User: The target is a YbjN domain-containing protein from a mine drainage metagenome.

Target sequence: MIEEVVRGIEAALDEEWLLHDRDDDEDAFRVSFKSEGARYFAIAYRDDPTFVMIGSGWTLPDDVEFAEAVELANQLNAKKKLAKVAIWEEERDVLFTIETLAATGDEIQQHMERILDVLRDTAQSFFNTLRSDDAS

Starting nanobody, numbered sequentially: EVQLVESGGGLVQPGGSLRLSCAASGGTSFINKLGWFRQAPGKEREFVAAINWDSGSPAYADSVKGRFTISADNSKNTAYLQMNSLKPEDTAVYYCAKDRGPDRYDWGQGTLVTVSS

Modelled complex:
Amino acid sequence: MIEEVVRGIEAALDEEWLLHDRDDDEDAFRVSFKSEGARYFAIAYRDDPTFVMIGSGWTLPDDVEFAEAVELANQLNAKKKLAKVAIWEEERDVLFTIETLAATGDEIQQHMERILDVLRDTAQSFFNTLRSDDAS
Amino acid sequence: EVQLVESGGGLVQPGGSLRLSCAASGGTSFINKLGWFRQAPGKEREFVAAINWDSGSPAYADSVKGRFTISADNSKNTAYLQMNSLKPEDTAVYYCAKDRGPDRYDWGQGTLVTVSS
């Protein structure tokens, strides 16, 4: 039941002391939360109840060229386990996601700390590398 | 549920200005962003501008940079699009959009902007 998966997400966030909001609609359960200054989301779809997406979205700084960001995203996707980095050119969105299959809420709760660590570390690697291009 | 209400469209002469508003309520997104797309007859809907409510960072399509300015009033959950130096090619229905996840937007009803002599 998709509700058990969503309860597992919320239980994992409660265990981490992370306040969260629900914004469900006809096709998905959607959870929003903040951790360490970043906004995260989790989505579970009603027609695909074992699929869970957890991610964090950012806006590229004005002075970062799209081609540079895409090159870095490709390098991270090739090296990092679990995380996916995607970039939208005109919107200048950078999205870090982990997509996984979970049959139960317990599976999500068991892995949530690692999921958040991987997302945080991937985002830090991305932005720290962009900043080091400015260092002399 | 997210609800999006656009206003401010109308008829304006080339070189003129209009200010669009989008009042948003509800909804969760992976990026706390509100934006504008537009669609001219016979064309696909295209990105115009967006603003991240957490950071205040704007993004603009190349075709509108320097002429359009997006801003936000978080106390009213409203984003504004100031459109200056309007051209006939800016004629379109302008849609407010809110991110609901990867490749998913919720859309307003649209407001018509006509730029004509």

Advisor: All structures and outcomes here come from predictions, not from measurements of binding.

User: What does S57L/R104Y do in the first round?

Advisor: It is predicted to be beneficial and becomes the template. In CDR2, Leu57 keeps serine's contact with target Thr59 and also reaches Pro61. In CDR3, Arg104 paired with target Asp27 but sat near the like-charged Arg30; Tyr104 gives up that salt bridge and rests against Arg30. Either change could be responsible.

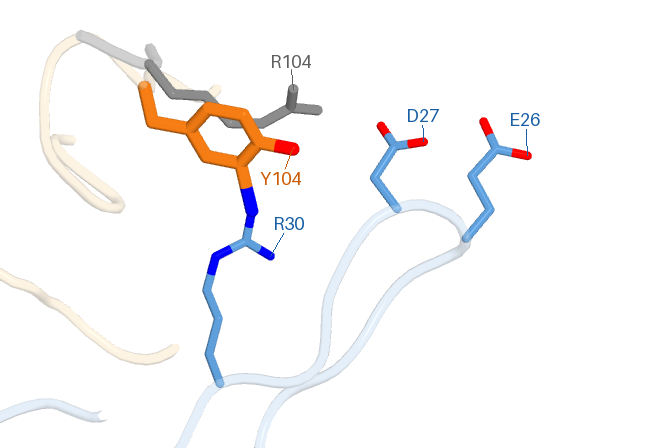
R104Y near target Glu26, Asp27 and Arg30, with the old side chain gray, the new one orange and target residues blue. These views use one predicted model apiece and draw its polar contacts as dashes; the text follows the consensus of the predictions, so the two can differ.

User: What about T28S/K33V in CDR1?

Advisor: It scores far below the template, with no reliable placement on the target. Thr28 lay against target Asp21, Arg22, Asp23 and Ser32, while Lys33 bonded to Glu91's backbone and paired with Asp93. Valine can make neither of lysine's bonds, though the serine may also hurt.

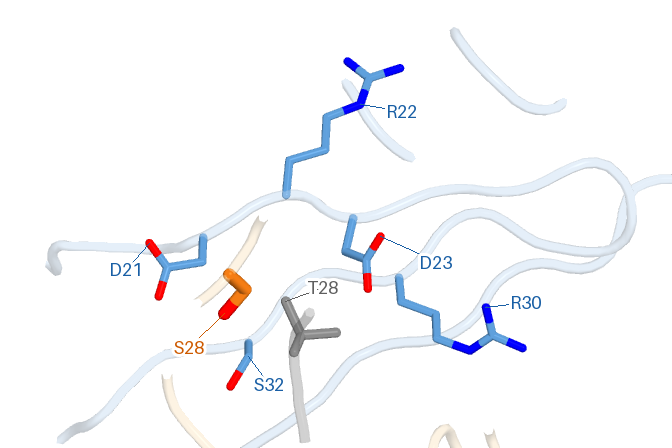
T28S laid onto the earlier pose, near target Asp21, Asp23 and Ser32.

User: And D54L in CDR2?

Advisor: It is predicted to be severely damaging, and the binding position becomes uncertain. Asp54 formed a salt bridge with target Arg39, so leucine probably leaves that charge without a polar partner.

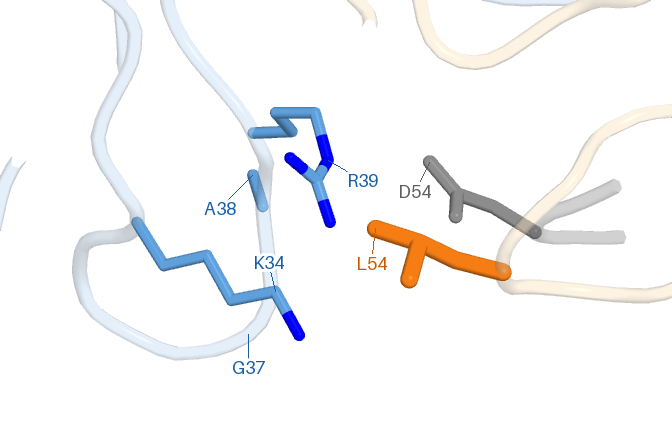
D54L near target Lys34, Ala38 and Arg39.

User: How does I31N/Y104L fare?

Advisor: It comes out behind in the prediction. CDR1's Ile31 touched target Gly57 and Asp93, whereas asparagine keeps only Gly57. Leu104 hardly reaches target Arg30. Reduced packing at either site could explain the decline.

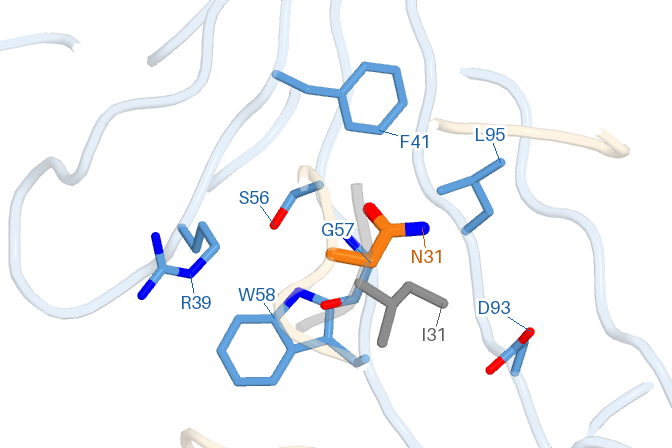
I31N near target Gly57, Trp58 and Asp93.

User: What happens with L57N/Y104R?

Advisor: This pair is predicted to bind worse. Asn57 hydrogen-bonds to the backbone of target Thr59 but loses Pro61. Arg104 regains target Asp27 and touches Tyr45, yet again sits near Arg30. The polar bonds apparently do not make up for the packing lost.

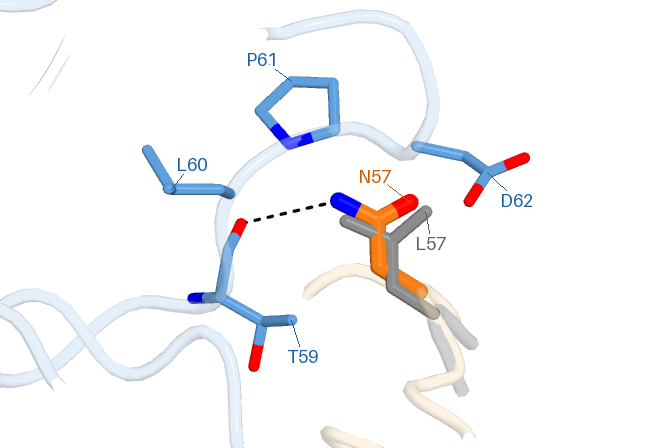
L57N near target Thr59, Pro61 and Asp62.

User: And D54S/Y104W?

Advisor: It is predicted to be deleterious. Ser54 replaces the salt bridge to target Arg39 with a hydrogen bond, and Trp104 leaves target Arg30, only grazing Asp93. The binder also shifts, its Thr28 losing target Asp21 and Asp23, so the cause is hard to assign.

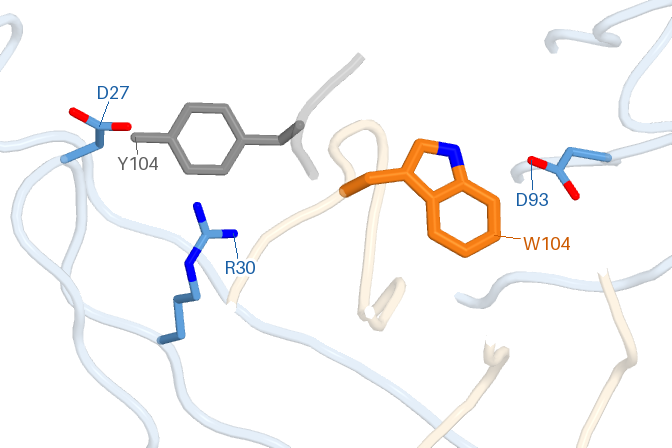
Y104W with target Asp27, Arg30 and Asp93.

User: What does N32V/G101A do?

Advisor: It scores below the template. CDR1's Val32 touches target Arg39, as asparagine did. In CDR3, Gly101 only brushed target Ile43, while alanine meets Phe41. The binder shifts and its Thr28 again loses target Asp21 and Asp23, but the local contacts do not explain why.

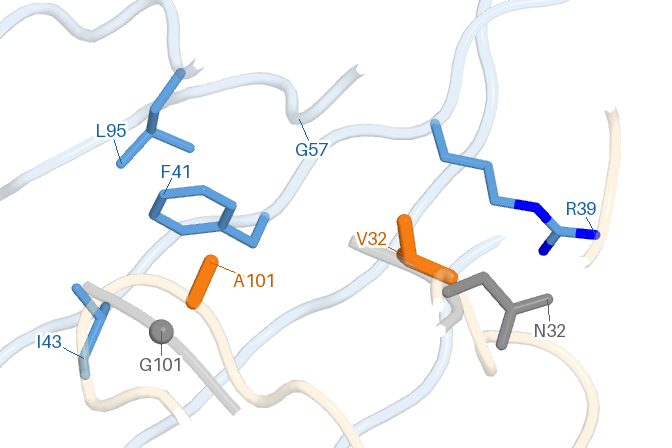
N32V/G101A near target Arg39, Phe41 and Ile43.

User: What about D103N in CDR3?

Advisor: It is predicted to be neutral, so the template stays. Aspartate scarcely touched target Trp88, while asparagine lies against it and forms a hydrogen bond. Binder Thr28 loses target Ser32, which may offset that gain.

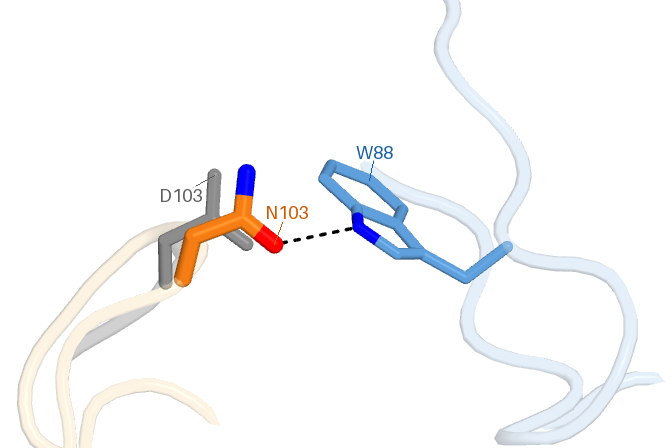
D103N beside target Trp88.

User: And N32P/A59L?

Advisor: The pair comes out far behind, with no dependable predicted arrangement. Asn32 touched target Arg39, and CDR2's Ala59 sat against target Glu91 and Arg92. Proline may distort CDR1, or leucine may crowd that target loop.

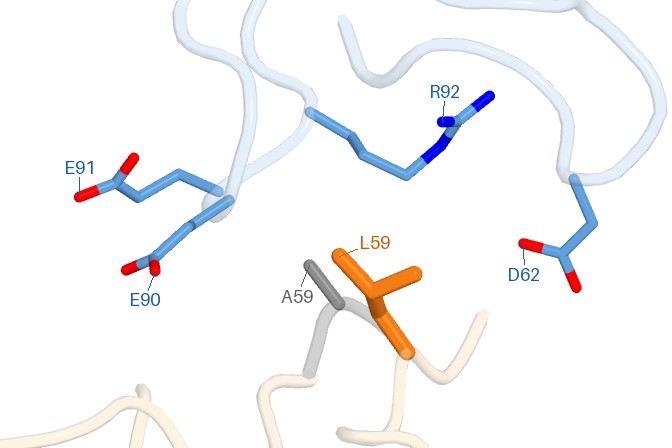
A59L near target Glu90, Glu91 and Arg92.

User: How does D54N fare?

Advisor: It is predicted to be tolerated, scoring about level, and is not kept. The salt bridge gives way to hydrogen bonds with the backbone of target Arg39 and Gly57, plus packing against Arg39 and Trp58. Binder Asn52 moves from target Thr59 to Gly57 and Trp58. Given leucine's result, position 54 seems to need polarity more than charge.

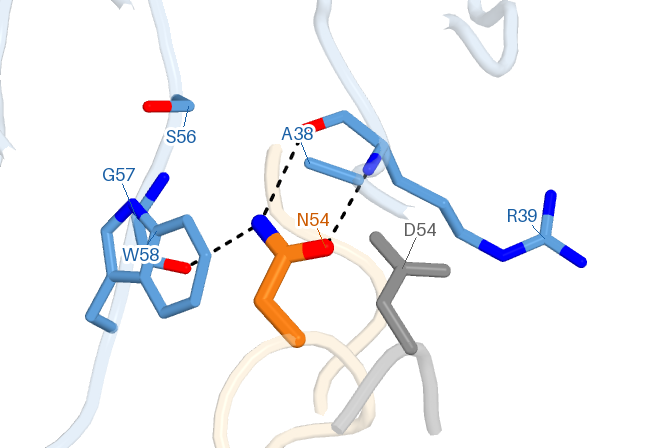
D54N near target Arg39, Gly57 and Trp58, with the old binder laid onto the new pose.

User: What does G101Y do?

Advisor: It is predicted to be advantageous and becomes the template. Where glycine offered no side chain, tyrosine lies across target Asp23, Arg30, Val31, Ser32 and Phe41, hydrogen-bonding to Asp23 and the Ser32 backbone. Covering these strands appears to outweigh binder Thr28's loss of target Asp23.

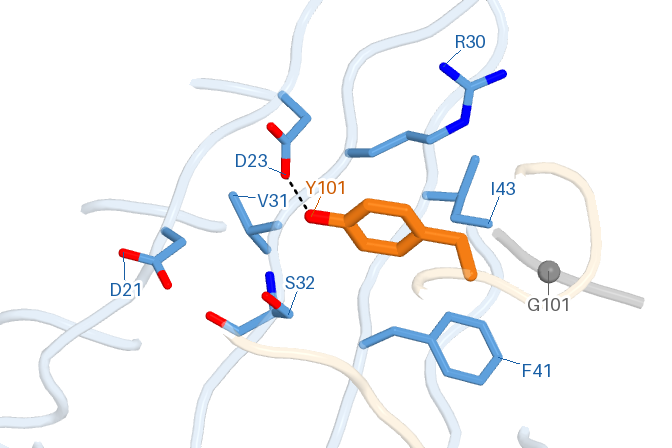
G101Y among target Asp23, Arg30, Val31, Ser32 and Phe41.

User: And S29G/Y101F?

Advisor: It scores above the template and replaces it. Phe101 loses tyrosine's hydrogen bonds but keeps its packing and adds target Ile43, suggesting that the ring matters more than the hydroxyl. CDR1's Ser29 only skimmed target Ser32 and Arg39, and glycine still skims Arg39. The gain cannot be assigned to either change alone.

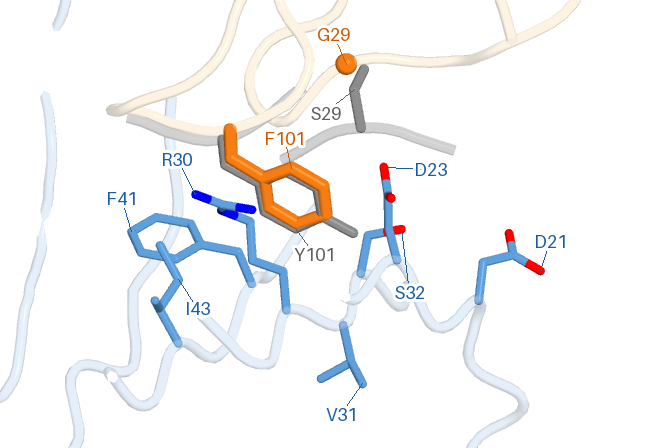
Y101F and S29G, with target Asp23, Arg30, Phe41 and Ile43.

User: What about I31F?

Advisor: It is predicted to bind much worse. In this template Ile31 fits against target Gly57, Trp58 and Asp93. Phenylalanine keeps Gly57 and reaches Leu95 but loses the others, and binder Leu57 loses target Asp62. The ring is probably the wrong shape for this site.

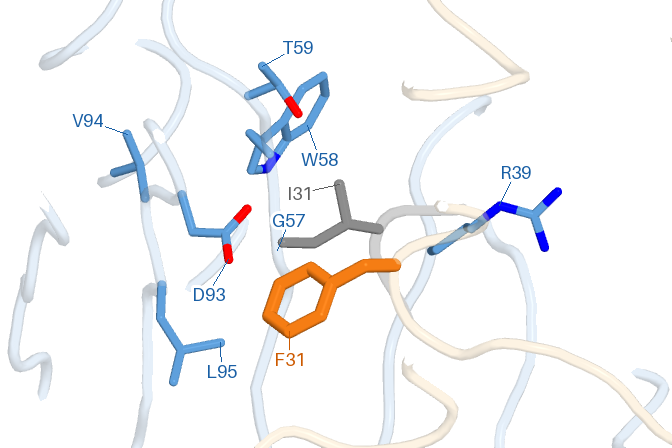
I31F near target Gly57, Trp58, Asp93 and Leu95.

User: How does L57S/F101L fare?

Advisor: It falls far behind in the prediction, and the binder shifts. Ser57 keeps target Thr59 but loses Pro61 and Asp62. Leu101 retains only target Phe41 from the ring's broad footprint. Both losses plausibly contribute.

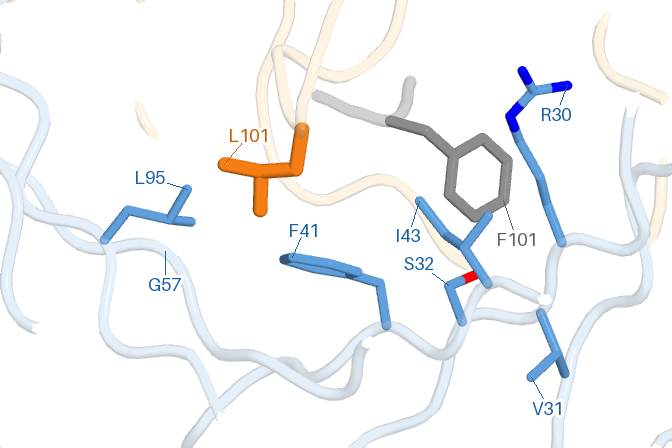
F101L near target Arg30, Ser32, Phe41 and Ile43.

User: And I31F/N52V?

Advisor: It is predicted to be strongly deleterious. Phe31 keeps isoleucine's partners this time, while CDR2's Val52 touches target Thr59 without asparagine's hydrogen bond. Binder Asn32 and Asp54 both lose target Arg39. Since I31F alone scores far lower too, valine's share is unclear.

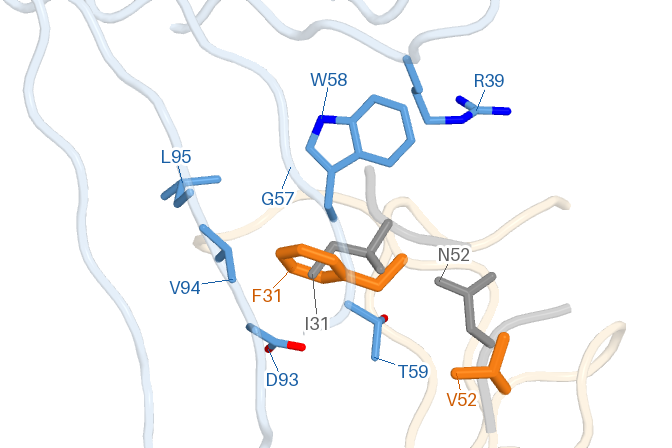
I31F/N52V near target Arg39, Gly57, Thr59 and Asp93.

User: Which design is best overall, and what does this target want?

Advisor: The best carries S29G/S57L/G101F/R104Y and is predicted to bind far better than the start, with a confidently modelled interface.

Its sequence: EVQLVESGGGLVQPGGSLRLSCAASGGTGFINKLGWFRQAPGKEREFVAAINWDSGLPAYADSVKGRFTISADNSKNTAYLQMNSLKPEDTAVYYCAKDRFPDYYDWGQGTLVTVSS

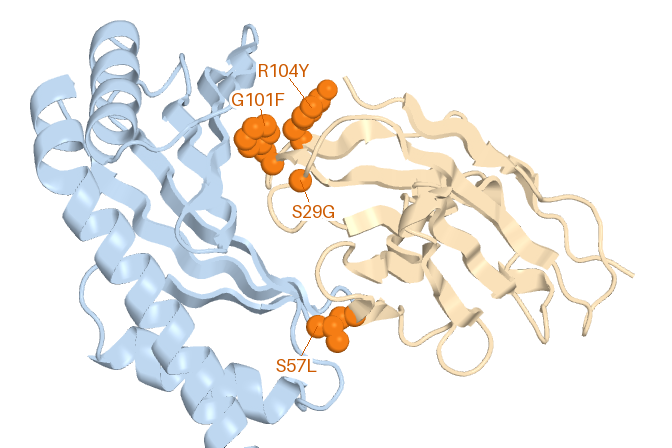
The final complex, with the target pale blue, the binder pale orange and side chains that differ from the start as orange spheres.

The predictions favor an aromatic ring at binder position 101, covering the target strands around Arg30, Ser32 and Phe41. They also favor isoleucine at 31 against target Gly57, Trp58 and Asp93, and aspartate or asparagine at 54 beside target Arg39. Leu57, by target Thr59 and Pro61, and Tyr104 help as a pair.

The modelled interface also rests on binder Lys33 and Arg100 pairing with target Asp93 and Asp23, Asn52 bonding to target Thr59, and Phe30 and Pro102 lying against target Phe41 and Leu95, though none is changed alone.

The clearest changes to avoid are phenylalanine at 31 and leucine at 54. T28S/K33V, N32P/A59L and L57S/F101L are strongly disfavored as pairs. An added hydrogen bond alone does not guarantee a better prediction.